Interviewer: The target is the regulatory protein GclR from Pseudomonadota, with this sequence: MPCRKHPGGYSHEQCHETLVENLRYAVDKLASHGIKLVLEAINTKDIPGFFVNNTRQALNIIHDVNHPDFRYQYDIFHMQIMEGNIATTIKNNLNNIGHIQLADNPGRHEPGTGEINYPWLLNYIDQIGYQGWIGCEYVPSTTTTESLRWLKNETQF

The starting minibinder is: MLKFEIKIPKEIYDAMSEEEKQELKDFLDENYPGEVFYKSDDGDAEYYIYIDGTIEEIRIVIV

This is the structural model for those sequences.
Amino acid sequence: MPCRKHPGGYSHEQCHETLVENLRYAVDKLASHGIKLVLEAINTKDIPGFFVNNTRQALNIIHDVNHPDFRYQYDIFHMQIMEGNIATTIKNNLNNIGHIQLADNPGRHEPGTGEINYPWLLNYIDQIGYQGWIGCEYVPSTTTTESLRWLKNETQF
Amino acid sequence: MLKFEIKIPKEIYDAMSEEEKQELKDFLDENYPGEVFYKSDDGDAEYYIYIDGTIEEIRIVIV
């Protein structure tokens, strides 16, 4: 992340421009080796000052970089904190989403430990035709194996 | 059908006892058979080891 707001720091526009320039370089280099790049927006309650912190901002950067191998990683945990409206946001931006990540909130534990209705949401994501991977990045609330039992129930979507 | 990539933090995996690792393996073998490839980086970044193309529903990575 090139910028945070600090004393004597950079403007939002300067940070955006620097990030876009760096991403153009990175994505071109990675694409020449067959590697795709994703941009993730991160919540600012856990990481104060993180620059890319909402879907609109991330998509503006993706638009400015303008490369087919550069897409948005939508993290359900982070975006529930920052903006909500999860299902609608995913549907409206499906063509820009290259990866979806999940954890429950509060606590960043496995589905079923927090307030997100994952049985409904995962079925919805499947219904709208998402073809990518769903990354499950959470801290188990119990043991690692117990924290995977939600998958057994979700395979009947 | 959705495809899930389970990301297990390296520090959590390394802290698991052998019994706990066997329980995880047994659970996965019973419910979601496949191969897990591991890749880690001791620097500021962690890498995922992917099961390339062999599991349609689930793959496990250590991050």

All structures and binding effects here come from computation rather than measurement. What does R59->K do in the binder?

Designer: Predicted affinity is essentially unchanged. Lysine rests against the target's W133 just as arginine does, so either long, positive side chain seems to serve. The starting design remains the reference, the best so far, on which the next variant is built.

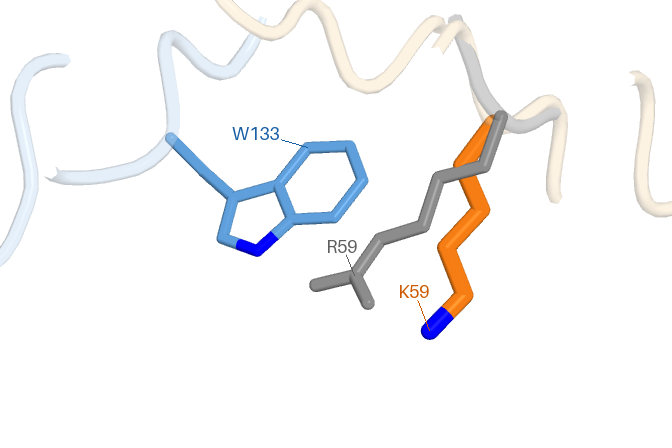
R59->K beside target W133, with the old side chain in gray, the new one in orange and target residues in blue. Only one of the repeated predictions is pictured each time, with dashes for its possible hydrogen bonds; the text counts only contacts that most of the models share.

Interviewer: What about I62->T, in the binder's third strand?

Designer: Predicted affinity increases greatly, and this variant becomes the reference. Isoleucine has no lasting contact with the target, whereas threonine meets the target's E40, I42 and F50. The pose shifts too: binder F4 reaches target E154 and T155, binder Y32 hydrogen-bonds to T155, and binder R59 leaves target W133. The benefit may come from this wider rearrangement as well as from the smaller, more polar side chain.

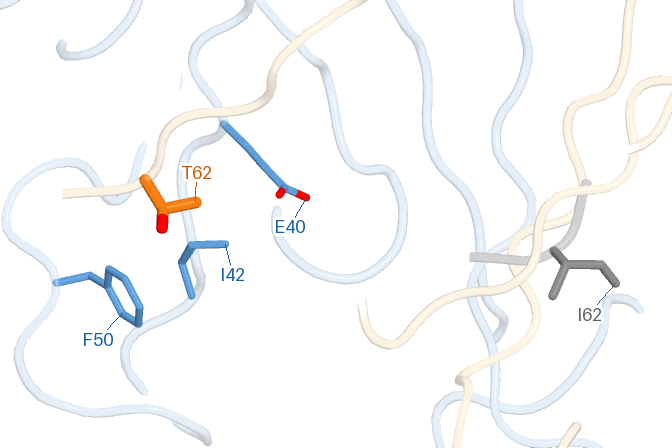
I62->T with target E40, I42 and F50, the old binder overlaid on the new pose.

Interviewer: And I12->E, in the first helix?

Designer: There is no real change in predicted affinity, so the reference stands. Isoleucine only grazes the target's P140 and T144, while glutamate lies against P140 and hydrogen-bonds to T144. The cost of drawing a charged group out of water may cancel that gain.

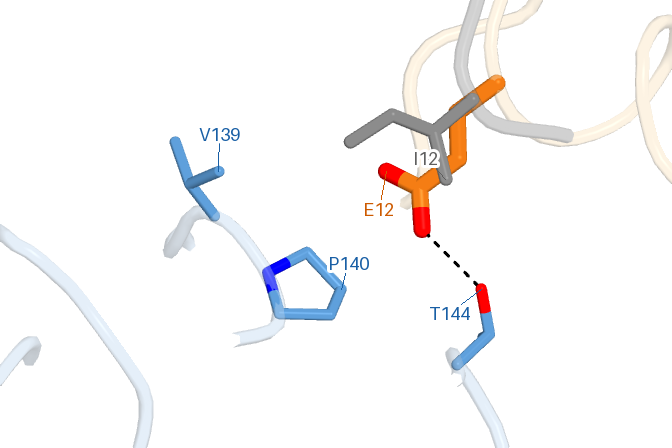
I12->E near target V139, P140 and T144.

Interviewer: How does the loop substitution D52->T fare?

Designer: It decreases predicted affinity. Aspartate makes no consistent target contact, and threonine merely brushes the target's W133. Elsewhere, binder F4 loses touch with target E154, but the contacts offer no clear explanation.

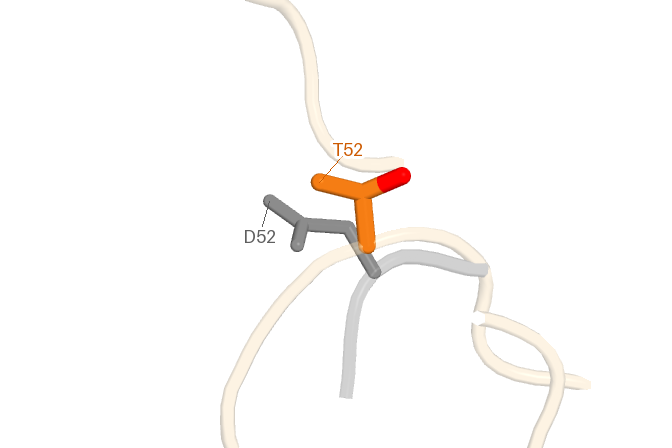
D52->T, with no target residue close enough to be drawn.

Interviewer: What happens with E23->F, in the second helix?

Designer: Predicted affinity decreases sharply. Both residues touch the target's T145, so the ring finds no additional partner. Other contacts reshuffle: binder F4 trades target E154 and T155 for C136, and target L151 meets binder F27 instead of I6. A large hydrophobic group may suit this spot poorly, though the size of the loss is hard to explain.

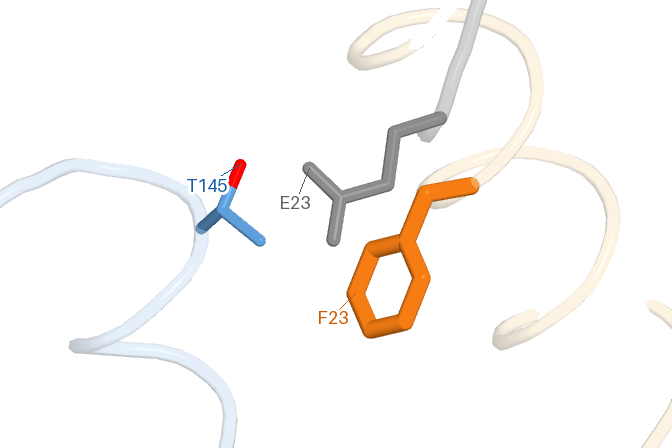
E23->F beside target T145, the old binder overlaid on the new pose.

Interviewer: Y32->F removes a hydroxyl from a binder loop. What follows?

Designer: A decrease in predicted affinity. Tyrosine hydrogen-bonds to the target's T155 and to the backbone of its L151 and K152. Phenylalanine sits against L151 and T155 but cannot form those bonds, which suggests that the hydroxyl matters.

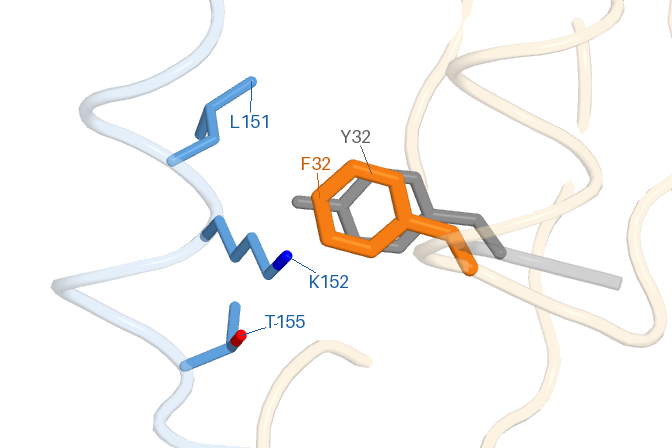
Y32->F with target L151, K152 and T155.

Interviewer: And F27->Q, back in the second helix?

Designer: Predicted affinity falls steeply. Phenylalanine spans the target's T145, L148, R149 and K152, while glutamine keeps only T145. The pose shifts, separating binder I6 from target L151 and binder M16 from target T144. New contacts elsewhere apparently cannot replace a broad, nonpolar ring lying on this helical surface.

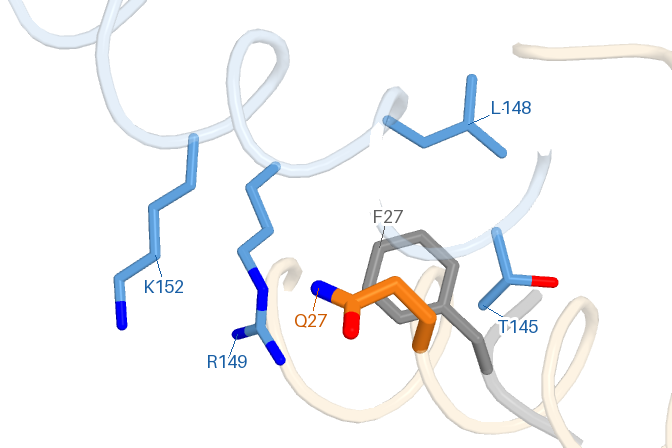
F27->Q with target T145, L148, R149 and K152.

Interviewer: What does the pair P9->Y + I58->N do?

Designer: It increases predicted affinity, and both substitutions join I62->T in the reference. In the first strand, proline has no stable target contact, whereas tyrosine lies against the target's E137 and V139 and hydrogen-bonds to E137. At loop position 58, asparagine exchanges isoleucine's contact with target V38 for contact with W133 and a hydrogen bond to H99. Binder R59 also bonds to the backbone of target H33. Either substitution, or both, could be responsible.

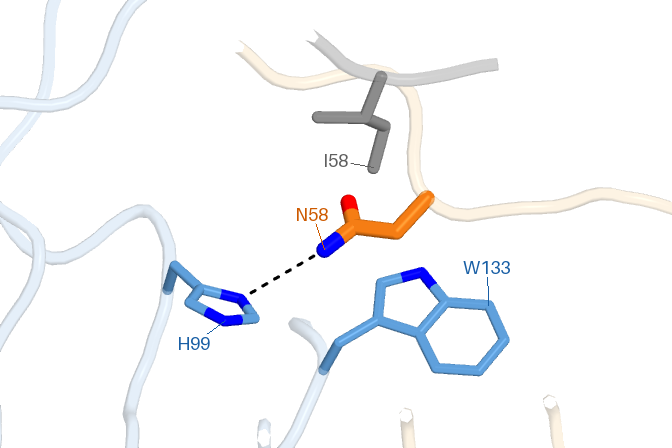
I58->N with target H99 and W133, the old binder overlaid on the new pose.

Interviewer: How about Y32->K + I60->V?

Designer: Predicted affinity decreases from that of the new reference. Lysine loses tyrosine's hydrogen bonds and packing around the target's L151, K152 and T155. In the third strand, valine touches target V38 where isoleucine touches H99. Given Y32->F, the missing tyrosine is a plausible cause, but the valine's effect is not isolated.

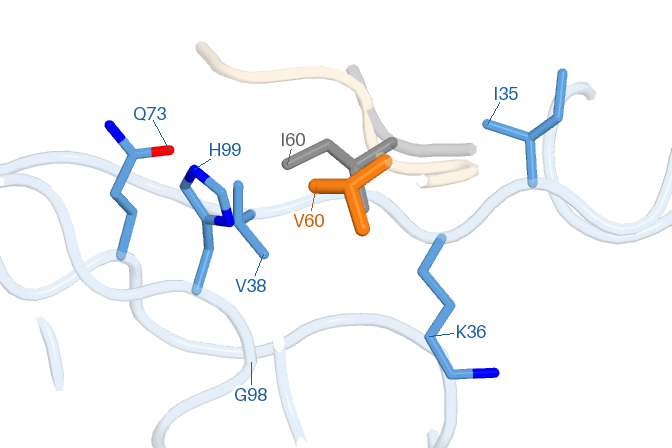
I60->V among target I35, K36, V38, Q73, G98 and H99.

Interviewer: What comes of E5->P, in the first strand?

Designer: A large decrease in predicted affinity. Glutamate's backbone pairs with the backbone of the target's I134 and C136, as neighbouring strands do in a sheet. Proline has no amide hydrogen to donate, and the I134 bond disappears while the C136 bond survives. Its ring touches target W133, I134 and G135, but that seems a poor exchange for intact strand pairing.

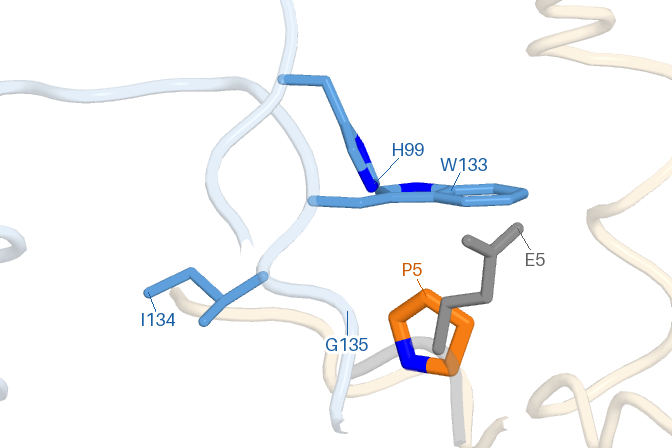
E5->P with target H99, W133, I134 and G135.

Interviewer: And Y32->N?

Designer: Predicted affinity goes down. Asparagine can form hydrogen bonds, yet it holds no steady contact here, probably because it is too short to reach tyrosine's partners. The salt bridge between binder K7 and target E137 is also lost.

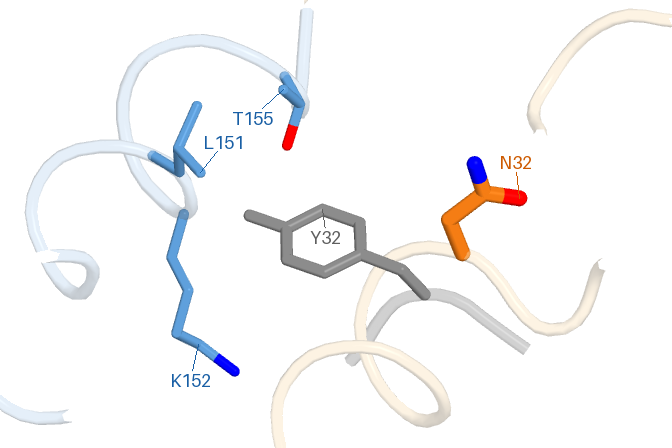
Y32->N near target L151, K152 and T155.

Interviewer: F4->Y adds a hydroxyl in the first strand. What is the effect?

Designer: Predicted affinity stays about level, so phenylalanine is kept. Both rings nestle against the target's I134, W150 and L151. Tyrosine gives up target T155 and hydrogen-bonds to E154, a gain perhaps offset as binder I6 loses target L151, binder F27 leaves target K152, and binder Y32 loses its bond to the K152 backbone.

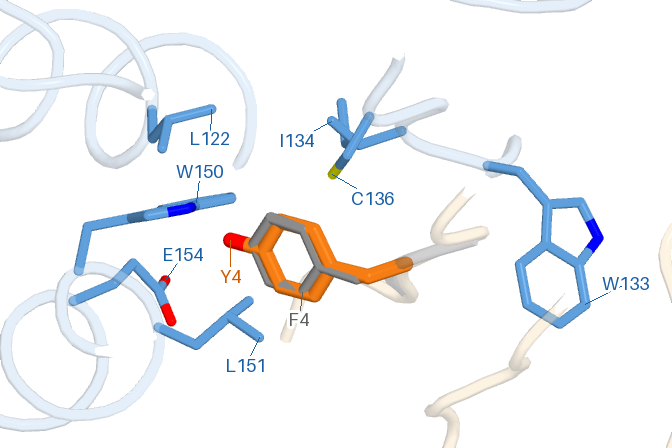
F4->Y among target residues including I134, W150, L151 and E154.

Interviewer: What about M1->A + L24->Q?

Designer: Together they decrease predicted affinity. Position 1 keeps its backbone hydrogen bond to the target's D126. In the second helix, glutamine keeps leucine's backbone bond to target T145 but leans on L148 instead of T144, while binder I6 and F27 lose some packing. Replacing a hydrophobic residue with a polar one may unsettle the helix, although the substitutions cannot be judged separately.

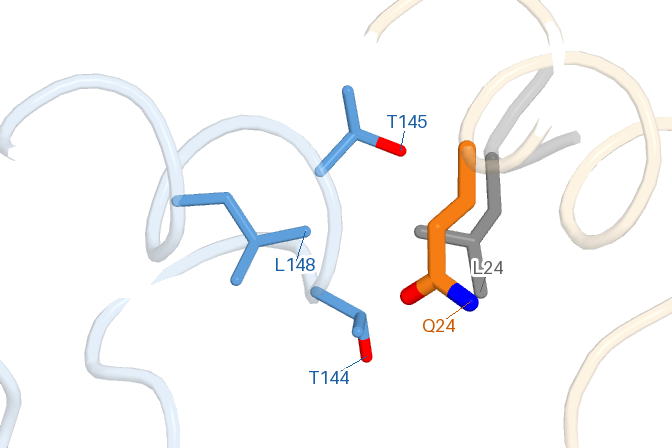
L24->Q with target T144, T145 and L148.

Interviewer: And F4->L + K7->G, both in the first strand?

Designer: This variant shows a decrease in predicted affinity. Leucine retains the target's I134 but loses W150, L151 and T155. Glycine preserves the backbone pairing with target C136 while giving up lysine's salt bridge to E137. Either loss could matter.

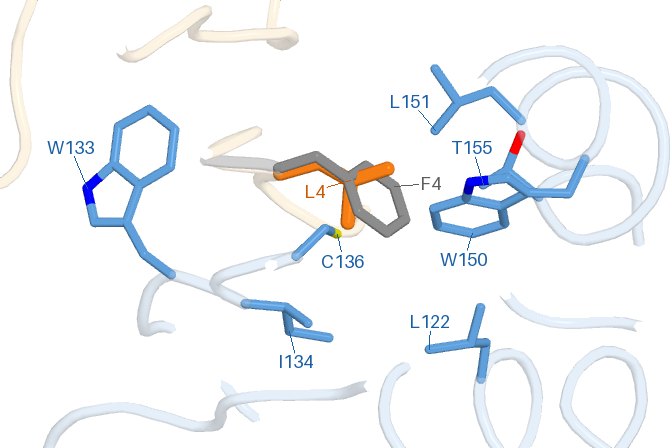
F4->L in the paired variant, with target residues including I134, W150, L151 and T155.

Interviewer: What does F4->L do alone?

Designer: Predicted affinity decreases here too, so this substitution is enough to cause a loss. Leucine again reaches only the target's I134, and binder Y32 loses its bonds to target K152 and T155. Since tyrosine is tolerated, position 4 appears to need the size and flat face of an aromatic ring.

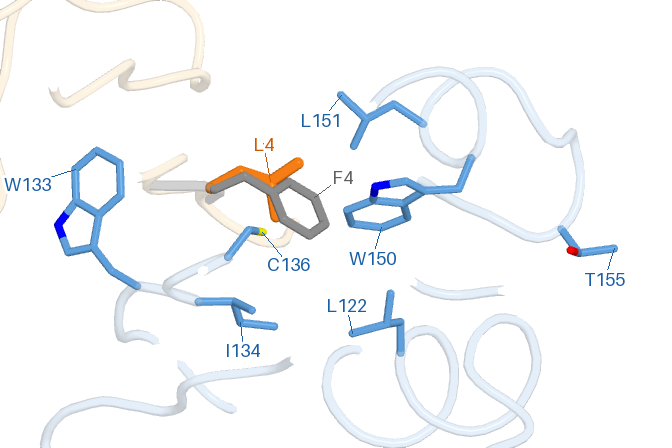
F4->L alone, with target residues including I134, W150, L151 and T155.

Interviewer: How does N31->D, in the second helix, turn out?

Designer: It lowers predicted affinity. Both side chains touch the target's K152, and aspartate adds a salt bridge to it. However, binder Y32 loses its bond to the K152 backbone, and binder I6 parts from target L151. A salt bridge competes with water and may not repay such disturbances.

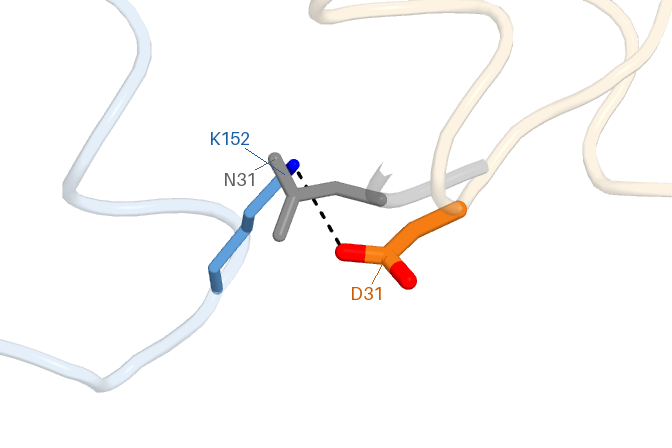
N31->D beside target K152.

Interviewer: And L28->F, in the same helix?

Designer: Predicted affinity increases, making this the reference. Leucine has no persistent target contact, while the larger phenylalanine reaches the target's L148, plausibly covering more hydrophobic surface. Binder I12 and Y32 also gain packing against target P140 and L151, respectively, although binder Y9 leaves target V139 and binder F27 leaves target R149.

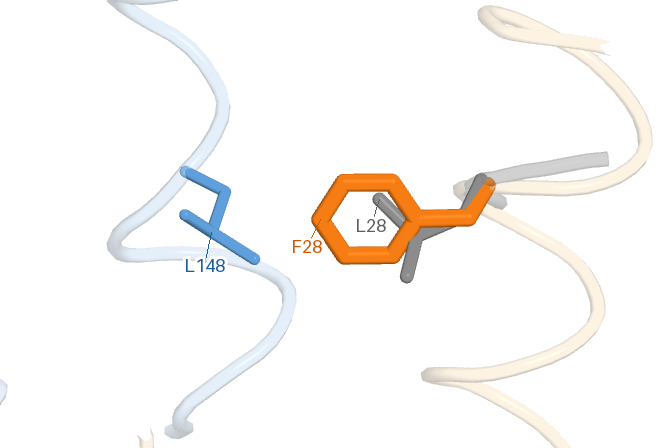
L28->F beside target L148.

Interviewer: Which design is best overall?

Designer: The one carrying P9->Y + L28->F + I58->N + I62->T. Its predicted affinity is far above that of the start, and its interface is modelled with confidence. Its sequence is: MLKFEIKIYKEIYDAMSEEEKQELKDFFDENYPGEVFYKSDDGDAEYYIYIDGTIEENRIVTV

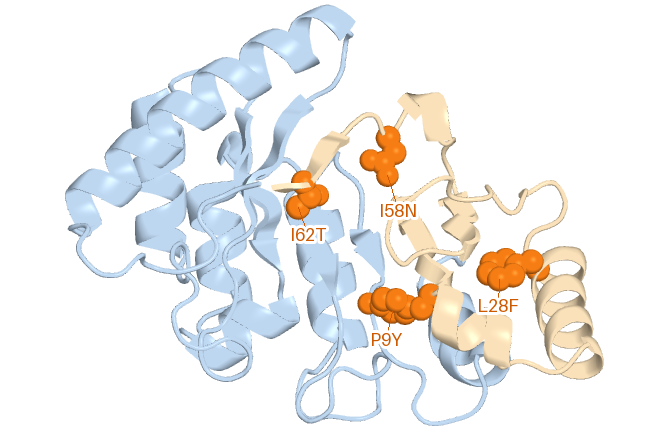
The final complex, with the target pale blue, the binder pale orange and side chains that differ from the start as orange spheres.

Interviewer: So what does this target want from a binder?

Designer: The predictions favor backbone pairing at two sites. Binder K3, E5 and K7 pair along the target's I134 and C136, while binder R59, V61 and V63 pair along its K36, V38 and E40. Hydrophobic side chains at binder positions 2, 6, 61 and 63 pack alongside.

They also favor aromatic rings against the target's helical stretch from T145 to T155: phenylalanine or tyrosine at binder position 4, phenylalanine at 27 and 28, and tyrosine, with its hydroxyl, at 32. Small, polar threonine is preferred at 62, where in the final model it touches target V38 and hydrogen-bonds to Q73. Binder Y9 and N58 are supported only as a pair.

The predictions argue most strongly against proline at binder position 5, phenylalanine at 23 and losing the ring at 27. They also disfavor leucine at 4, aspartate at 31, threonine at 52 and replacing Y32. An added hydrogen bond or salt bridge does not by itself guarantee higher predicted affinity.